# Side-chain replacements in a minibinder against an AraC-family regulator

The target is a bacterial transcriptional regulator of the AraC family: MKAALHKSAIPETQIFQVRHLRDPHFDPVWHAHSEYQLFLVLQGSGTRFIGDSITHFGPGELVFTGPHLPHLWRSDEAYFRPGSNLEVEGIVVYLNEHFLGNDILKKTEMVGLQKFFERSLRGLQFQGTVRSKVARMLQNLCTLHGLPSVILLLQMLDLLASTHEFDYVSSRTYEGHETEQEKDRVNLVYAYLLRNFKNKISLEEIAALLHMTPTSFSRYFTSKTGRPFSRFLAEIRISHACKLLTNTEATVAQVCYECGYSTLSNFNKHFREIMHQNPVQYKREFLSI

The starting design is a minibinder of 63 residues: MTLSEALEEAFRILDEGGGSRRALARALKLVIKVPVENQQEHEAFMDFLYYLEYLREEERRRR

## The site

The binder meets a largely helical target surface with its second and third helices. Helix 2 lies against target Cys242, Lys243, Thr246, Tyr282 and Ile289. Helix 3 runs from target Val186 and Tyr190, past Phe232 and Glu235, to Met275 and His276, and binder Glu43 forms a salt bridge with target Arg227.

All structures and binding changes here come from computational prediction, and none is a laboratory measurement.

## L28Y

This variant is predicted to bind much more weakly than the start. Leu28, in helix 2, rests against target Tyr282. With tyrosine there, the binder cannot be placed reliably, so it is only an inference that the larger, more polar ring fits poorly.

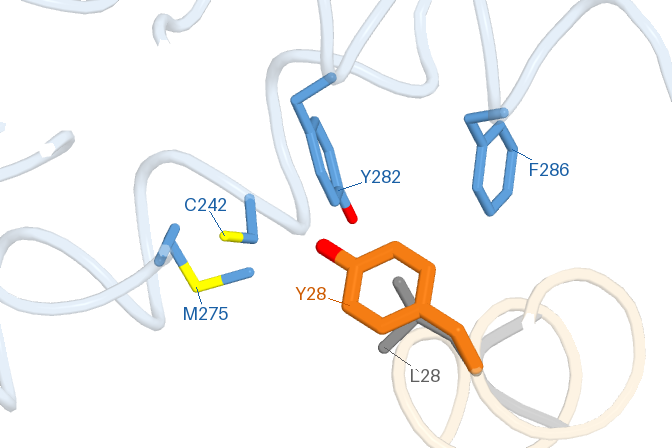
L28Y laid onto the earlier pose, with the old side chain gray, the new one orange, and target Cys242, Met275, Tyr282 and Phe286 blue. Each close-up shows one of several predicted models, with close polar atoms joined by dashes; the text counts only contacts that most of the models share.

## Q39E/D47A

Predicted affinity falls steeply with this helix 3 pair. Gln39 touches target Val186 and Tyr190 and has a backbone hydrogen bond with Asn187, while binder Asp47 has no lasting partner. The variant's pose is uncertain. Partly burying a charge at position 39 could be costly, but the two effects cannot be separated.

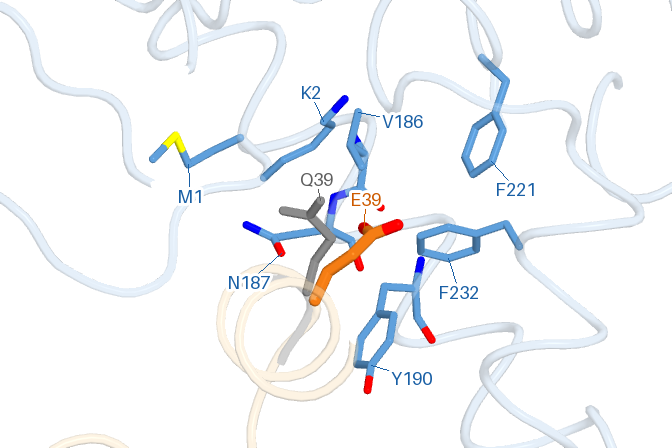
Q39E laid onto the earlier pose, near target Val186, Asn187, Tyr190 and Phe232.

## S4L/E37F

This pair is predicted to bind more weakly than the start. Ser4, in helix 1, grazes target Leu5, and loop residue Glu37 grazes target Tyr190 and Leu194. The more hydrophobic variant has no dependable pose, and such marginal contacts do not explain the loss.

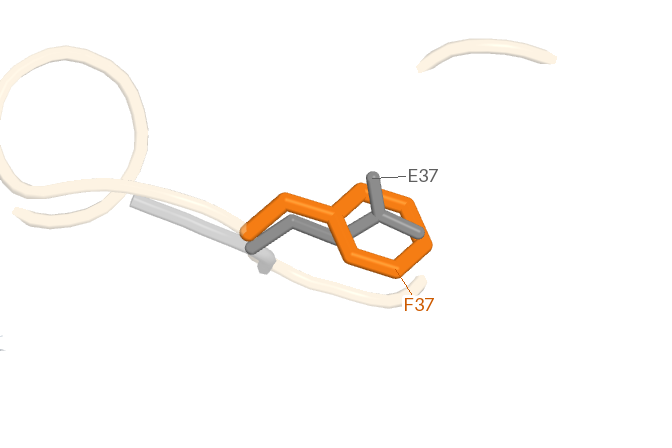
E37F laid onto the earlier pose, with no target residue near enough to draw.

## K29Y

K29Y brings a large drop in predicted affinity, leaving the start as the running best. Lys29, in helix 2, only brushes target Phe286 and Ile289. A rigid ring may be harder to accommodate than flexible lysine, though there is no trustworthy pose to confirm this.

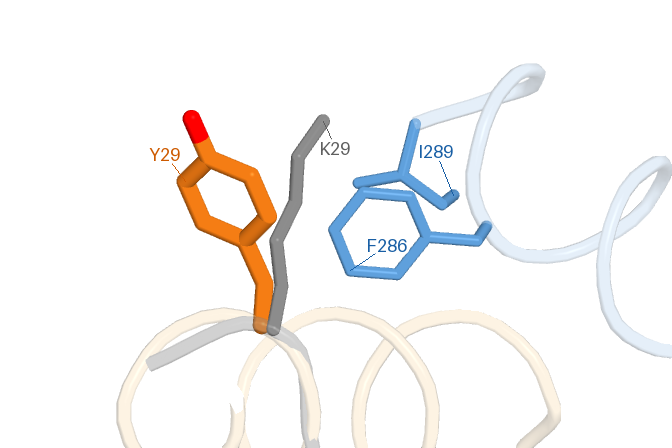
K29Y laid onto the earlier pose, beside target Phe286 and Ile289.

## A25V

A25V is predicted to bind more tightly and becomes the running best. Ala25, in helix 2, reaches only target Ile289, whereas valine also meets Glu285 and Phe286. The binder shifts, bringing its Arg22 against target Ile289 and letting its Lys29 hydrogen-bond to the backbone of target Phe286. The added methyl groups plausibly fill space that alanine leaves empty.

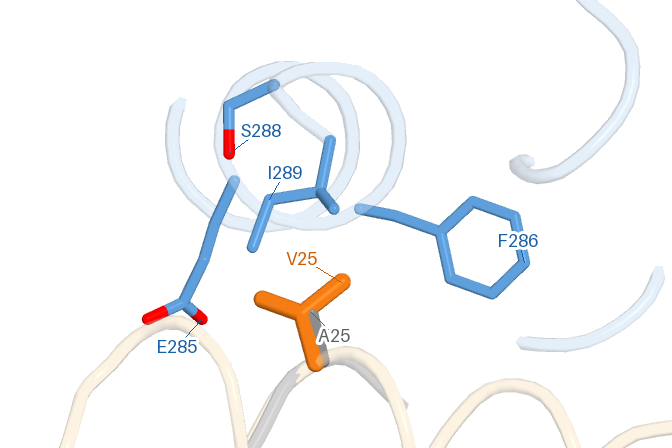
A25V with the old binder laid onto the new pose, near target Glu285, Phe286 and Ile289.

## N38M

Predicted affinity falls when N38M is added. Loop residue Asn38 lightly touches target Asn187 and Tyr190. Methionine settles against Asn187, but the pose moves and binder Ile32 loses target Phe286. The local gain may not repay that loss.

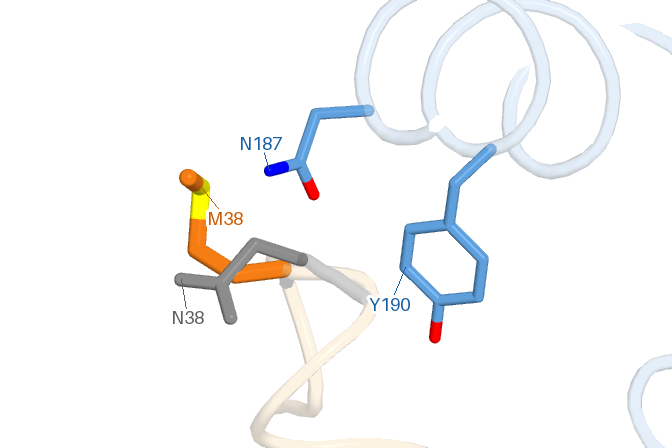
N38M with the old binder laid onto the new pose, beside target Asn187 and Tyr190.

## Y50L/E57R

Predicted affinity rises sharply, and both replacements join A25V in the running best. Neither Tyr50 nor Glu57, in helix 3, has a consistent target contact. Leu50 now packs against target Met275, while Arg57 skims target Phe80, Arg81, Pro82 and His276.

In the shifted pose, binder Arg21 hydrogen-bonds to the backbone of target Glu285, and binder Phe45 meets target Lys243. However, binder Glu43 nears the like-charged target Glu235, and helix 2 gives up packing with target Ile289 and Tyr282. Leucine suits a hydrophobic neighbor such as methionine, but the gain could come from either replacement or both.

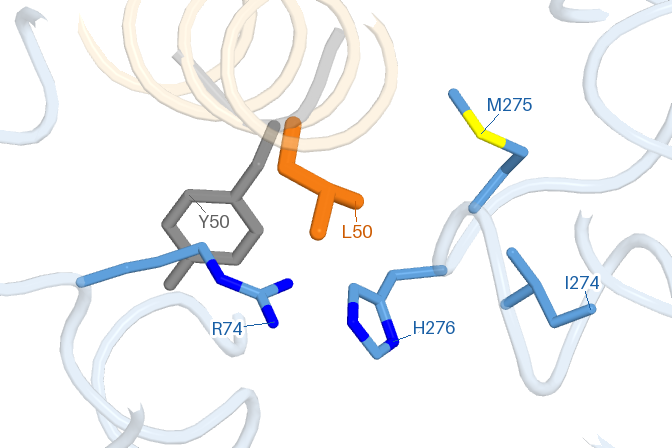
Y50L with the old binder laid onto the new pose, near target Ile274, Met275 and His276.

## Q40A

Predicted binding is essentially unchanged, and Q40A is not kept. Neither glutamine nor alanine at this helix 3 position holds a contact with the target, which probably explains the tolerance. Binder Val25 regains target Ile289, without evident benefit.

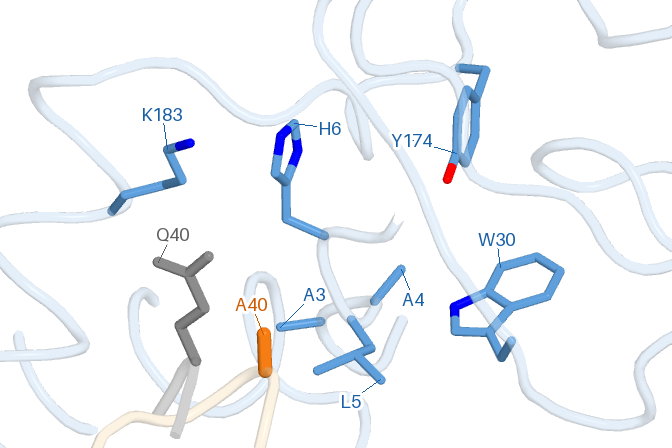
Q40A with target Leu5, His6, Trp30, Tyr174 and Lys183.

## L24R

This variant is predicted to bind more tightly, so L24R is carried forward. Leu24, in helix 2, scarcely reaches target Phe286, whereas arginine forms a salt bridge with target Glu285. Elsewhere, binder Ile32 gains target Thr246, and binder Val34 loses its backbone hydrogen bond with target Lys243. Trading a little-used hydrophobic group for a complementary charge is the likely benefit.

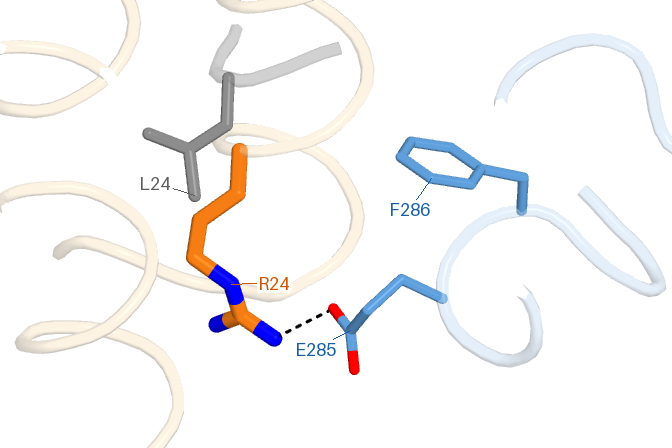
L24R beside target Glu285 and Phe286.

## H42L/D47A

Much weaker binding is predicted for this helix 3 pair. His42 nestles among target Tyr190, Phe232, Glu235 and Ile236 and hydrogen-bonds to Glu235. Leucine retains only Tyr190 and Phe232. Position 47, which by now touches target Val29, switches to target Trp30.

The binder moves and gains contacts, including a salt bridge from its Asp15 to target Arg74, but helix 3 loses packing with target Glu235, Ser239 and Pro24. Losing histidine's polar ring is a plausible cause. Still, D47A is never tested alone and may contribute.

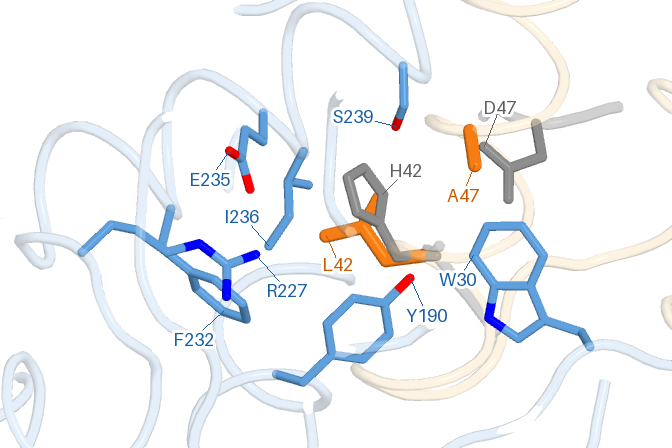
H42L/D47A with target Trp30, Tyr190, Phe232, Glu235 and Ile236.

## L50K

L50K lowers predicted affinity. In the running best, Leu50 sits loosely by target Ile274, Met275 and His276. Lysine instead hydrogen-bonds to the backbone of target Asp52. As the pose changes, binder Glu53 trades packing on target Gln277 for His276, and binder Tyr54 and Arg56 lose target Pro24 and Glu285, respectively. The charged side chain may draw helix 3 out of a better position.

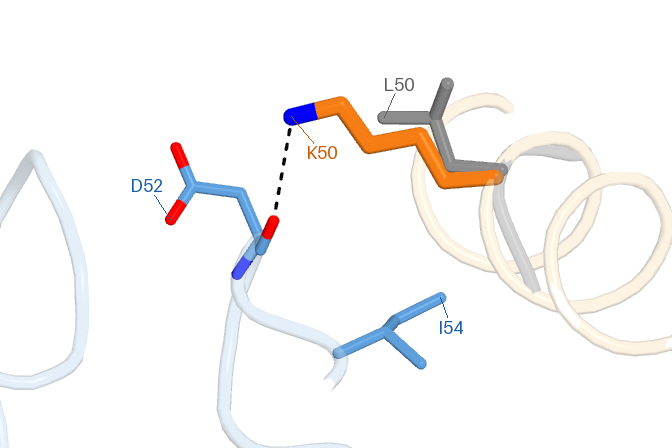
L50K with the old binder laid onto the new pose, near target Asp52 and Ile54.

## F11M

Predicted affinity holds about level, and the running best stays. Phe11, in helix 1, leans on target Leu5, while methionine finds target Val29. One hydrophobic contact appears to substitute for another.

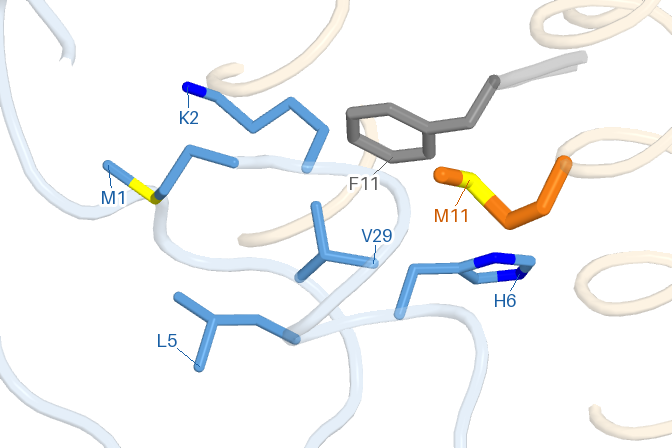
F11M with target Leu5, His6 and Val29.

## N38E

N38E is predicted to bind far more weakly. Glutamate presses against target Asn187, which binder Asn38 only brushes, and the binder shifts so that its Tyr54 leaves target Pro24. Methionine also displaces the binder from this loop position, suggesting that longer side chains fit poorly, although the contacts do not explain the size of the drop.

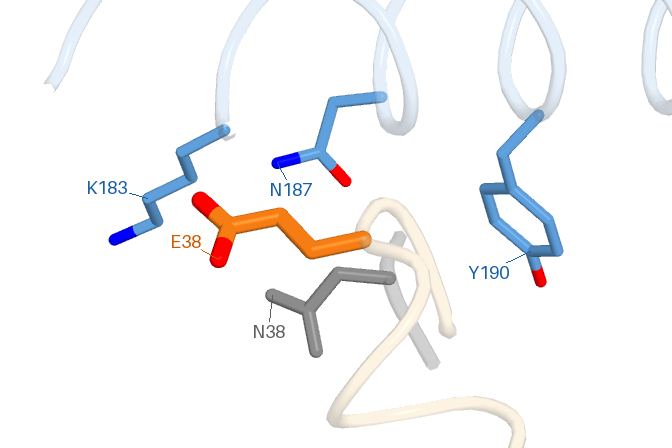
N38E near target Lys183, Asn187 and Tyr190.

## F11V

F11V makes little difference to predicted binding and is not retained. The pose shifts, and the smaller valine gives up target Leu5 without finding a lasting partner. Together with F11M, this suggests that the contact at binder position 11 contributes little.

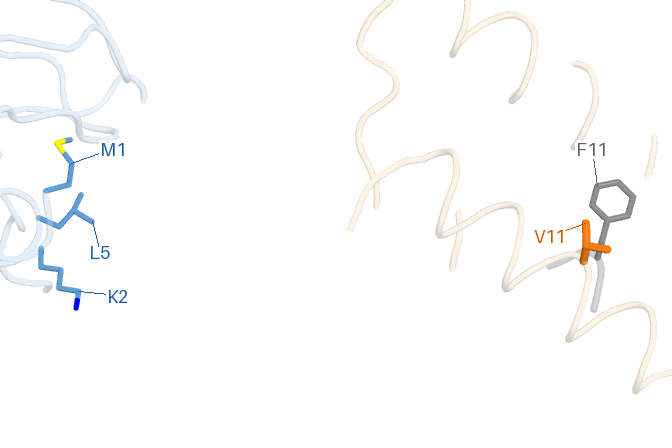
F11V with target Met1, Lys2 and Leu5.

## E53M

Predicted affinity falls with E53M. Glu53, in helix 3, touches and hydrogen-bonds to target Gln277. Methionine packs more widely, against target Met275, Gln277, Tyr282 and Phe286. Binder Leu52 also gains target Phe286, and binder Arg56 forms a salt bridge with target Glu285. The lost hydrogen bond may outweigh all of these, so added contacts alone are a poor guide.

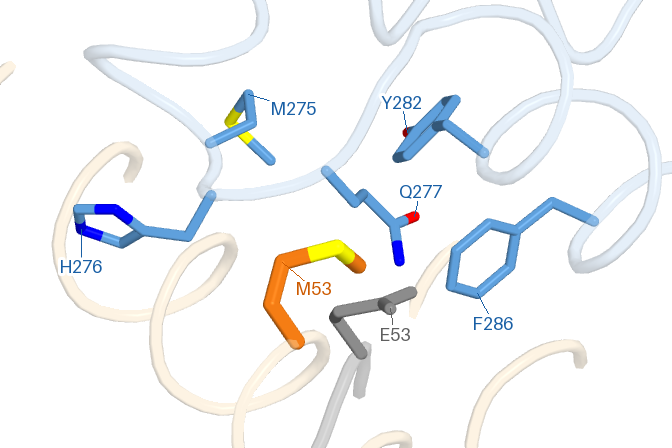
E53M among target Met275, Gln277, Tyr282 and Phe286.

## R21T

Weaker binding is predicted for R21T. Arg21, in helix 2, hydrogen-bonds to the backbones of target Arg284, Glu285 and Leu287 and lies against Glu285 and Ile289. Threonine merely skirts target Glu285 and Ser288, while a shift brings binder Asp47 onto target Trp30. Threonine is probably too short to replace arginine as a donor to the carbonyls where this target helix ends.

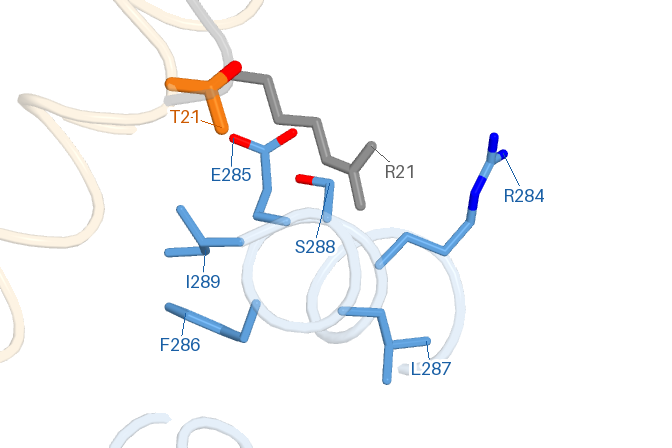
R21T near target Arg284, Glu285, Leu287, Ser288 and Ile289.

## The final design

The overall best carries L24R/A25V/Y50L/E57R and is predicted to bind far more tightly than the start. Its interface is modelled with confidence, and there binder Arg57 touches target His276 and hydrogen-bonds to its backbone.

Final sequence: MTLSEALEEAFRILDEGGGSRRARVRALKLVIKVPVENQQEHEAFMDFLLYLEYLRREERRRR

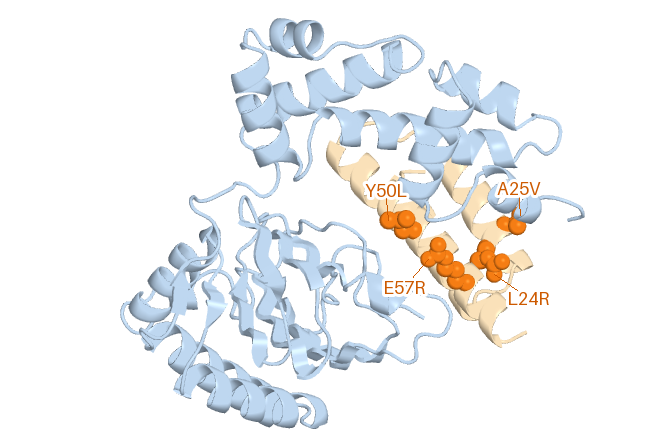
The final complex, with the target pale blue, the binder pale orange and the side chains that differ from the start as orange spheres.

## What this target wants from a binder

On binder helix 2, the predictions favor arginines at positions 21 and 24, the first for the target backbone around Glu285 and the second for its charge. They also favor compact aliphatic side chains near target Phe286: valine over alanine at 25, and leucine over tyrosine at 28.

On helix 3, they favor keeping polar Gln39 and His42 against the target patch around Phe232, although both are varied only alongside D47A. Binder Phe45, Met46 and Leu49 supply hydrophobic packing but are untested. Farther along, the preferred combination is Leu50 with Arg57, plus a hydrogen-bonding Glu53 facing target Gln277.

Binder positions 11 and 40 tolerate the replacements tried. The predictions argue against tyrosine at 28 or 29, longer side chains at 38, lysine at 50, and giving up the hydrogen bonds at 21 or 53, even in exchange for more packing.